# Fitting a helical minibinder to the β-sheet of a DUF1416 protein

An exposed stretch of β-sheet poses a mixed chemical problem. Its nonpolar side chains favor burial, while its charged groups and unpaired backbone atoms need new partners when a binder displaces their water. Here that surface, with its neighboring loops, belongs to a DUF1416 domain-containing protein from Actinomycetes.

Target sequence: MCAAPQQGGTLSGIDLSTQTVIQGSVWHDGSPVAGAYVRLLDSTDEFTAEVVTSPEGEFRFFAAPGNWKVRSLASVGKGERVVSAEVGLNETTVVIE

The starting minibinder has 90 residues: NFSLRRVRRLQDFVRFHVFADFEGSPAEREAQQLVELFSRPPRSREEAIRDLEEGIEILERMIELVTDSFDRKQLEVQRRNLEYFLREAQ

The two are predicted to dock like this:
């Protein structure tokens, strides 16, 4: 929940009582990685969505409860993380090497 | 492989991302059009194709309007995501 732009108990109009959000950041050598590709794959490894990390290395996906894979690729490396998501906010960190 | 469920999930992701990131920007009007387009889930493969094609056109117009390089790169990624699903649907 961000202090300045936040609205009540939602993320920019997102209803966390019904939505499943997977968000986090991509890191390399202890620093966040801006402009990294981040791909969300479902439990059968099928492509769902892809985003680019913010200048602060952050990403966000709208998903569903279940098992997901968050895979990141940048010039400095690649990495992935399995996420078991629930309704609401699910935070994770992807380290690339 | 193609499924309406996966297209609807993509639409929800794009709709929320575009709403959150482009309010107040030069591309706000186009972003609102994309949000409206993707708020109506397709009921068939043919509707999905039409919606994806129209969404790509809107994204291309947004890319022309934004000046921030991170915003442009993000829109280009979203265009490629829609193109991927369009190829699966065709």
């Amino acid at each position: 929940m961000c202090a300045a732009p936040q609205q009540g108990g939602t993320l920019s109009g997102i209803d966390l009582s019904t939505q499943t959000v997977i968000q986090g950041s991509v890191w390399h050598d202890g620093s966040p990685v801006a402009g990294a590709y981040v791909r969300l794959l479902d439990s059968t490894d099928e492509f769902t969505a892809e985003v680019v990390t913010s200048p602060e290395g952050e990403f966000r996906f709208f998903a569903a409860p279940g098992n997901w894979k968050v895979r990141s690729l940048a010039s400095v490396g690649k990495g992935e993380r399995v996420v078991s998501a629930e309704v609401g906010l699910n935070e994770t960190t992807v380290v690339i090497e | 492989n193609f499924s309406l469920r996966r297209v609807r999930r993509l639409q929800d992701f794009v709709r929320f991302h575009v709403f959150a990131d482009f309010e107040g920007s030069p591309a706000e009007r186009e972003a609102q059009q994309l949000v409206e387009l993707f708020s109506r889930p397709p009921r068939s493969r043919e509707e999905a194709i039409r919606d994806l094609e129209e969404g790509i056109e809107i994204l291309e117009r947004m890319i022309e309007l934004v000046t921030d390089s991170f915003d442009r790169k993000q829109l280009e990624v979203q265009r490629r995501n829609l193109e991927y699903f369009l190829r699966e649907a065709q």

Two binder helices form the interface. On helix 1, F13 lies against target A49, V51, F61 and F62, flanked by R6, R9 and F16. Helix 4 places V77 against target Y37, E50, V51 and V52, while its K73, Q74, Q78 and N81 hydrogen-bond to the target backbone.

All structures and effects described here come from computation, not from experiment. Each mutant is compared with the parent sequence, meaning the best design so far, and substitutions always refer to the binder.

## 1. K73I+Q74M

K73I+Q74M is predicted to be severely damaging. In the parent sequence, K73 and Q74 hydrogen-bond to the backbone of target G35 and V52, respectively. Neither new side chain can make such a bond, and the mutant cannot be placed reliably on the target. Lost backbone pairing is a plausible cause, though either substitution could be responsible.

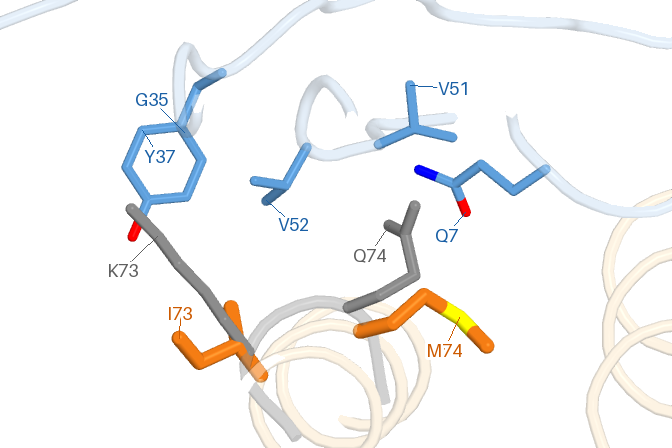
K73I+Q74M near target G35, Y37, V51 and V52, with old side chains in gray, new ones in orange and target residues in blue. Throughout, dashed lines are the polar contacts of just the one model drawn; the discussion ignores those that don't recur across predictions.

## 2. L10E+K73F

With L10E+K73F, predicted affinity decreases sharply. Binder L10 only grazes target T48, whereas K73 contacts target G35, Y37 and V52. The mutant adds a carboxylate near the interface and removes an amine, but with no dependable model of the complex, their effects cannot be separated.

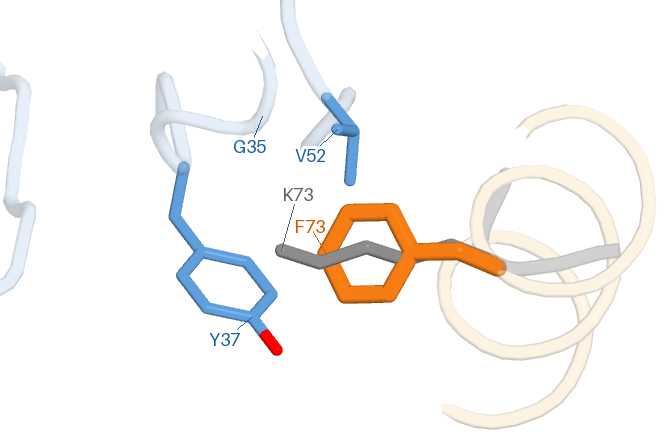
K73F overlaid on the parent's pose, beside target G35, Y37 and V52.

## 3. F70W

F70W is predicted to be tolerated, with no real gain, so the parent sequence stays. The larger ring keeps the contacts with target A34 and P55 and adds G35. Meanwhile, binder K73 loses its hydrogen bond to target G35 and its contact with Y37. The gain at one position may be canceled by the loss at its neighbor.

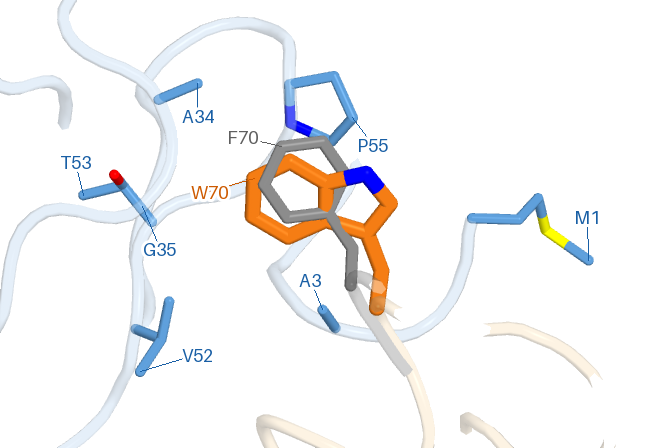
F70W among target A34, G35, V52 and P55.

## 4. F16Y

Predicted affinity is essentially unchanged by F16Y, which is not kept. The ring still rests on target F62, and its other partner switches from target Q19 to C2. An added hydroxyl seems to cost and offer little here.

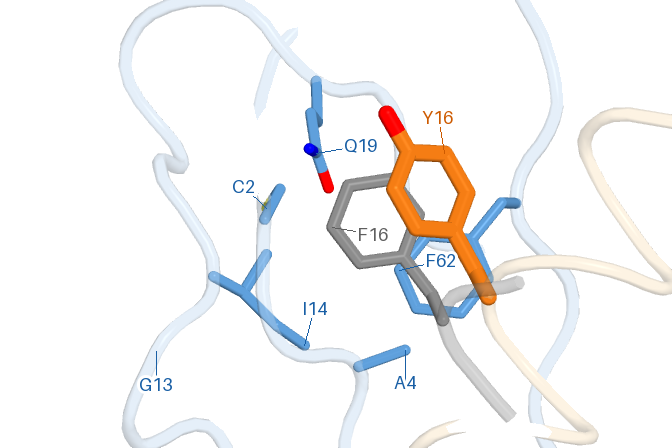
F16Y with target C2, Q19 and F62.

## 5. F13Q+V77F+N81R

F13Q+V77F+N81R is predicted to destabilize the complex greatly. It alters both helices: the aromatic contact of binder F13, the packing of V77 against the sheet, and the bond from N81 to the backbone of target E50. No convincing bound arrangement emerges. Larger residues on helix 4 may crowd the sheet, but this mutant cannot assign blame to any one substitution.

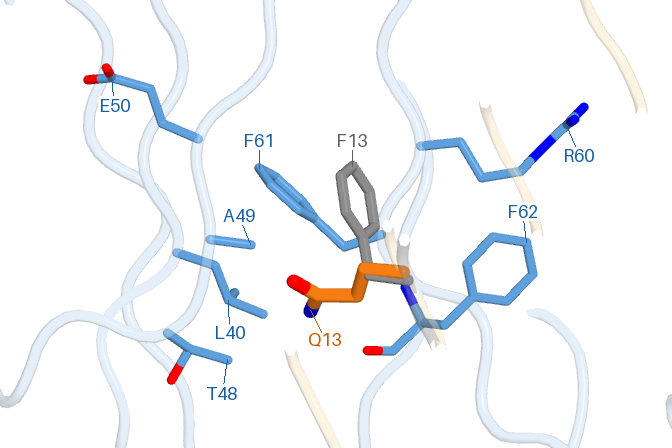
F13Q superimposed on the parent's pose, near target A49, R60, F61 and F62.

## 6. F13R

F13R alone is expected to hurt badly. The original phenylalanine covers target A49, V51, F61 and F62, and with arginine the binder's placement becomes uncertain. A long, charged side chain probably suits this nonpolar patch poorly, since burying a charge without a partner is costly.

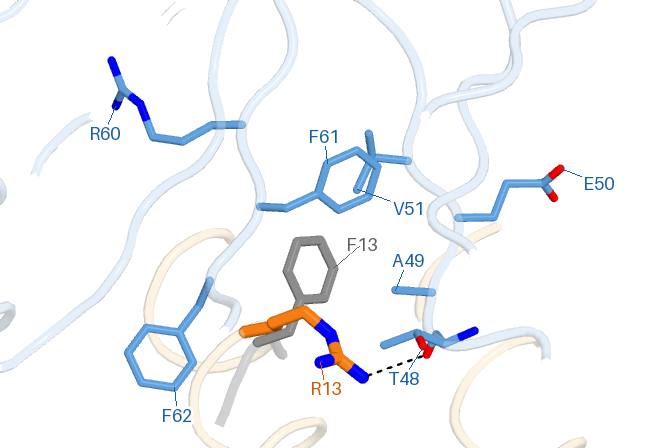
F13R beside target A49, V51, F61 and F62.

## 7. F13W+R80L

A large drop in predicted affinity follows F13W+R80L. Binder R80 only brushes target Y37, while F13 sits well within the interface, so suspicion falls on the bulk of tryptophan. That remains an inference, because the substitutions come together and yield no trustworthy bound structure.

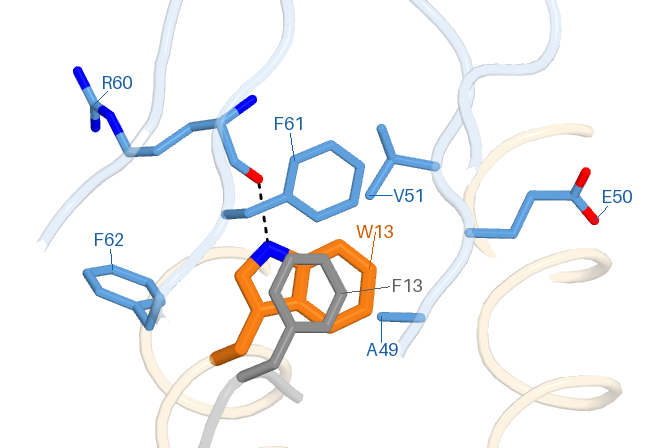
F13W near target A49, V51, F61 and F62.

## 8. V77D

V77D is predicted to be damaging. Valine fits against target Y37, E50, V51 and V52, and the mutant has no well-defined docking position. Aspartate is similar in size, which suggests a chemical cause: it would bring a negative charge into a largely nonpolar contact, next to the acidic target E50.

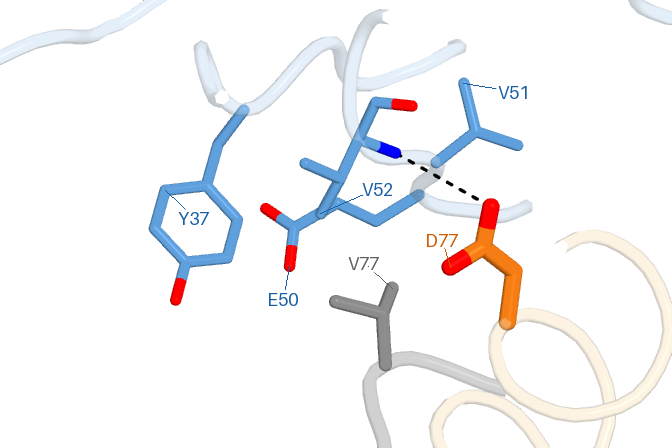
V77D with target Y37, E50, V51 and V52.

## 9. Q74I+N81K+Y84L

Together, Q74I+N81K+Y84L are predicted to destabilize the complex severely. In the parent sequence, Q74 and N81 bond to the backbone of target V52 and E50, and Y84 leans on target F47. The mutant's own contacts are uncertain. As in mutant 1, the amide at position 74 is lost, which hints at its importance without isolating it.

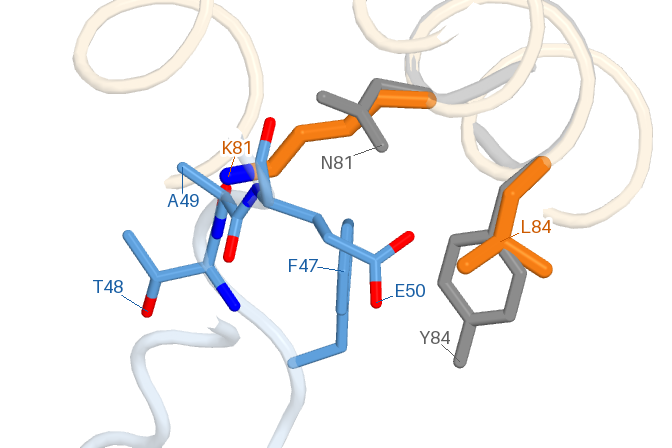
N81K+Y84L overlaid on the parent's pose, near target F47, T48, A49 and E50.

## 10. F13Q+F16Q+K73F

F13Q+F16Q+K73F is predicted to be advantageous, and this mutant becomes the parent sequence. Binder Q13 still touches target A49 and F61 and now hydrogen-bonds to the backbone of F62. Binder Q16 stays on target F62 but leaves Q19. Binder F73 gives up lysine's hydrogen bond and lies against target G35, Y37 and V52.

Glutamine at 13 may suit the site because it can satisfy the backbone without arginine's charge or tryptophan's bulk. Notice that F13Q and K73F each appear earlier in a strongly disfavored mutant. A substitution has to be judged with its companions, and none of these three earns the credit alone.

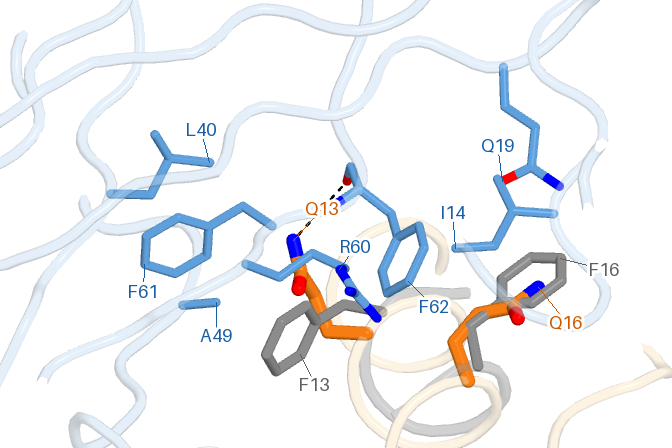
F13Q+F16Q beside target Q19, A49, F61 and F62.

## 11. H17D+Q78Y+N81K

Against the new parent sequence, H17D+Q78Y+N81K is expected to hurt greatly. Binder H17 touches target F62, and both Q78 and N81 bond to the backbone of target E50. Replacing both amides with larger groups may unseat helix 4, although the modeled complex is too uncertain to show it.

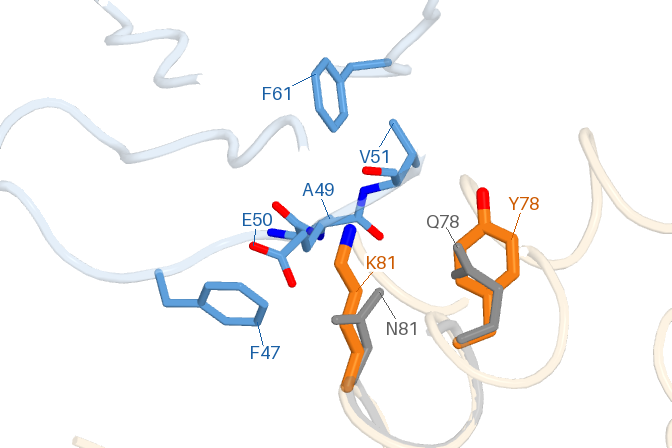
Q78Y+N81K superimposed on the parent's pose, with target F47, A49, E50 and V51.

## 12. Q16F+Q78R+F85I

Predicted affinity decreases with Q16F+Q78R+F85I. The restored binder F16 reaches target I14 as well as F62. However, R78 loses the bond to the backbone of target E50 and merely skims V51, while I85 keeps target F47 but loses T48. Binder F73 also slips off target G35. The losses along helix 4 appear to outweigh the added contact on helix 1.

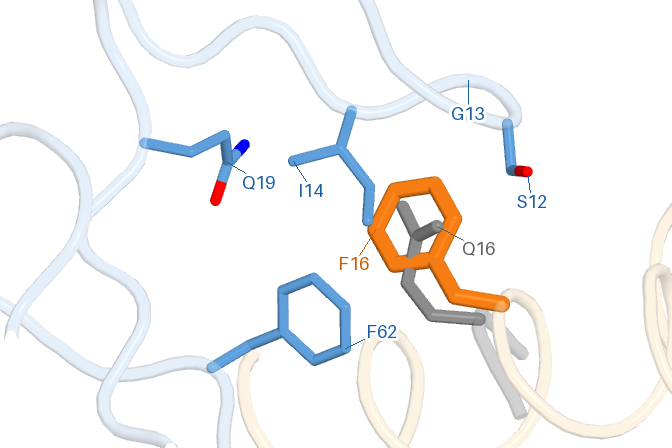
Q16F near target I14, Q19 and F62.

## 13. R9Q

R9Q is predicted to destabilize the complex. Arginine lies against target T48 and W68, whereas the shorter glutamine reaches only T48. On the other helix, binder V77 loses target V52. This single substitution suggests that position 9 benefits from arginine's length, its charge or both.

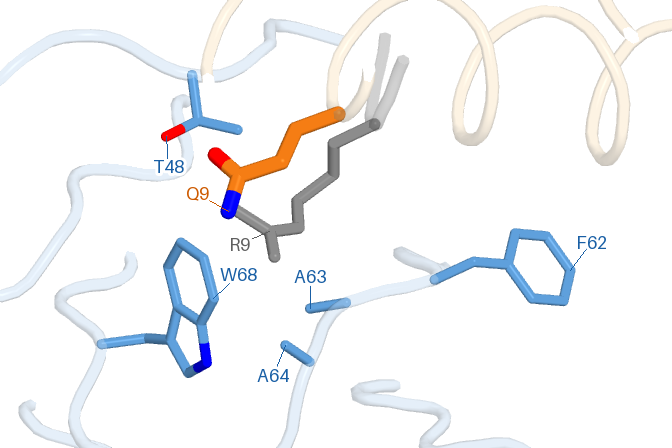
R9Q with target T48, F62 and W68.

## 14. F73L+V77L+R80K

F73L+V77L+R80K is expected to hurt. Binder L73 retains target V52 but loses G35 and Y37, and binder L77 no longer touches target V52. The salt bridge that R80 makes with target E50 in this parent disappears with lysine. Each exchange looks conservative, so shape and reach seem to matter beyond broad chemical class.

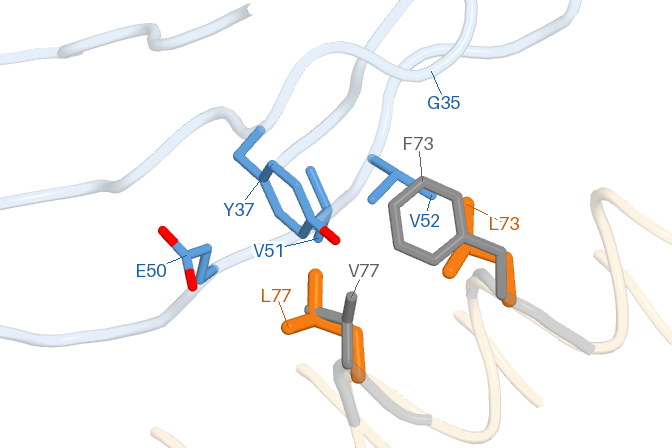
F73L+V77L beside target G35, Y37, E50 and V52.

## 15. L10Y+H17I+Q74I

L10Y+H17I+Q74I is predicted to be highly damaging. In the parent sequence, L10 touches target A49, H17 touches target F62, and Q74 bonds to the backbone of target V52. No reliable complex is obtained for the mutant. Losing Q74 again accompanies a steep decline, though crowding by tyrosine at 10 could also contribute.

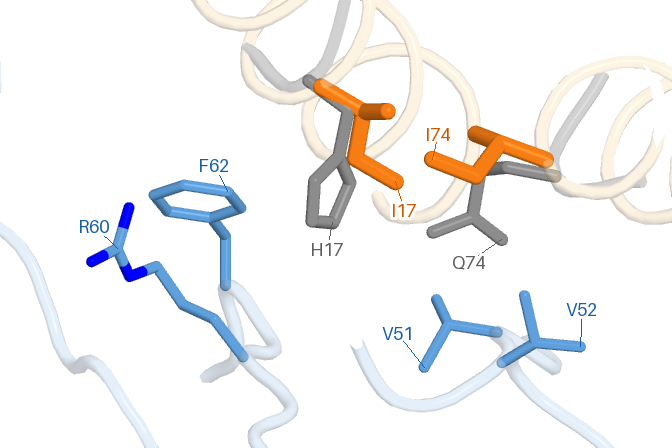
H17I+Q74I overlaid on the parent's pose, near target V51, V52, R60 and F62.

## 16. H17Q+Y84R

Predicted affinity increases with H17Q+Y84R, and both substitutions join the parent sequence. Where histidine rested on target F62, binder Q17 only lightly touches target V51 and F62. Binder R84 keeps tyrosine's contact with target F47 but brings a positive charge near target R39, which would normally be unfavorable. These contacts do not explain the improvement.

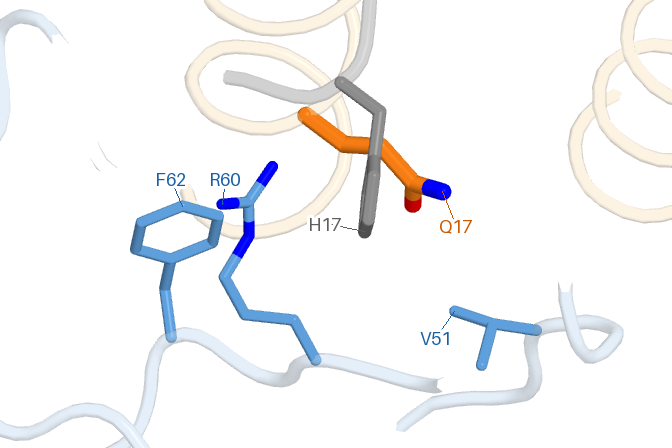
H17Q with target V51, R60 and F62.

## 17. D12R+Q13I+F70W

D12R+Q13I+F70W is predicted to destabilize the complex strongly. Position 12 makes no lasting target contact before or after. In this parent, Q13 bonds to the backbone of target R60 and F62 and touches F61, but isoleucine meets only target A49. Binder W70 trades target S54 for G35, and binder R9 gains a salt bridge to target D42.

Since F70W is tolerated in mutant 3, the lost backbone bonds are the likeliest cause, although that comparison involves a different parent.

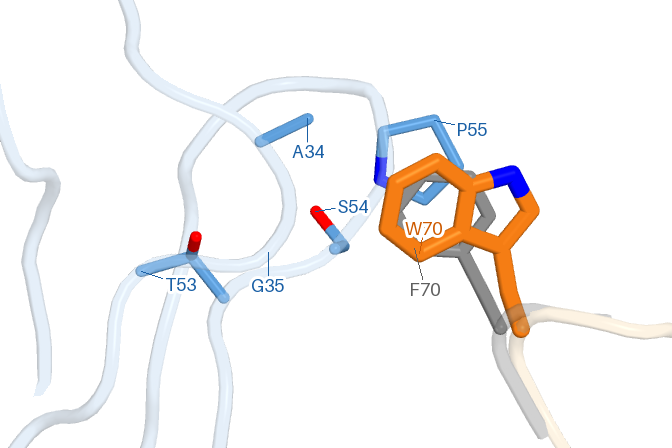
F70W among target A34, G35, S54 and P55.

## 18. R6A

R6A is expected to help, and it is kept. Alanine makes no persistent target contact, giving up arginine's salt bridge to target E46 and its bond to the backbone of F47. Binder R9 gains a salt bridge to target D42 while leaving W68. Elsewhere, binder Q13 loses its bond to target R60, and binder N81 its contact with target F47.

Removing one arginine may free its neighbor to engage the target's acidic loop, though with so many losses the contacts explain the gain only in part.

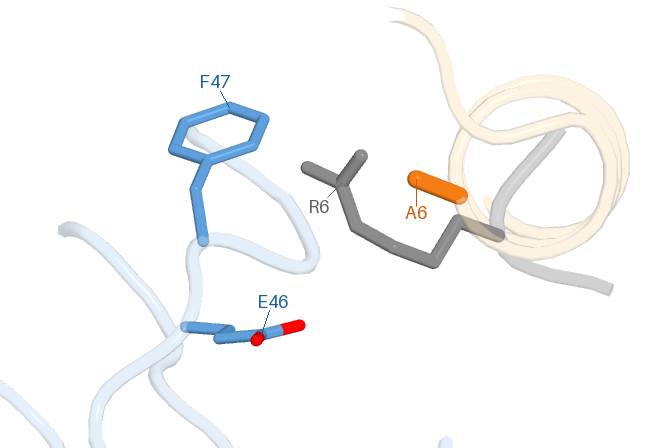
R6A beside target E46 and F47.

## The resulting design and what the target asks of it

The best design overall carries R6A+F13Q+F16Q+H17Q+K73F+Y84R. Its interface is modeled with confidence, and it is predicted to be far better than the starting design.

Final sequence: NFSLRAVRRLQDQVRQQVFADFEGSPAEREAQQLVELFSRPPRSREEAIRDLEEGIEILERMIELVTDSFDRFQLEVQRRNLERFLREAQ

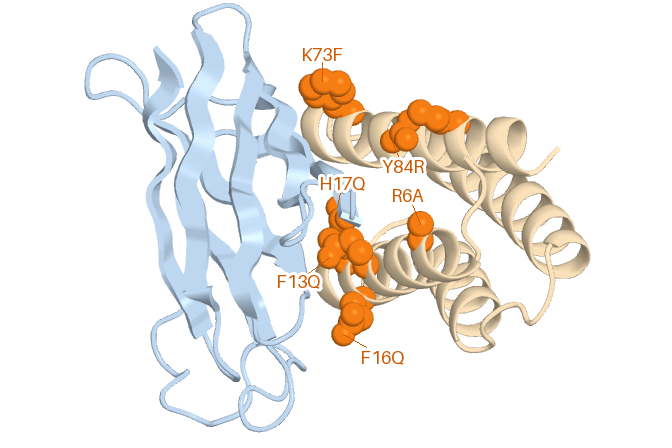
The whole final complex, with the target in pale blue, the binder in pale orange and side chains that differ from the start as orange spheres.

The predictions favor neutral amides facing the target's exposed backbone. Binder Q13, Q74 and Q78 hydrogen-bond to target F62, V52 and E50, respectively, and binder Q16 adds packing against target F62.

Around these bonds, they favor nonpolar side chains of fitting shape: a compact valine at 77 and an aromatic ring at 73 over target Y37 and V52, with phenylalanines at 70 and 85 covering target P55 and F47. Charges complete the modeled interface, with binder R9 pairing with target D42 and E46, and binder D21 with target R60. Binder R80 hydrogen-bonds to target Y37, while position 6 does better with alanine than with arginine.

The clearest things to avoid, each isolated by a single substitution, are arginine at 13, aspartate at 77 and shortening R9 to glutamine. Combined mutants argue more tentatively against tryptophan or isoleucine at 13, larger residues at 77, and replacing the amides at 74, 78 and 81.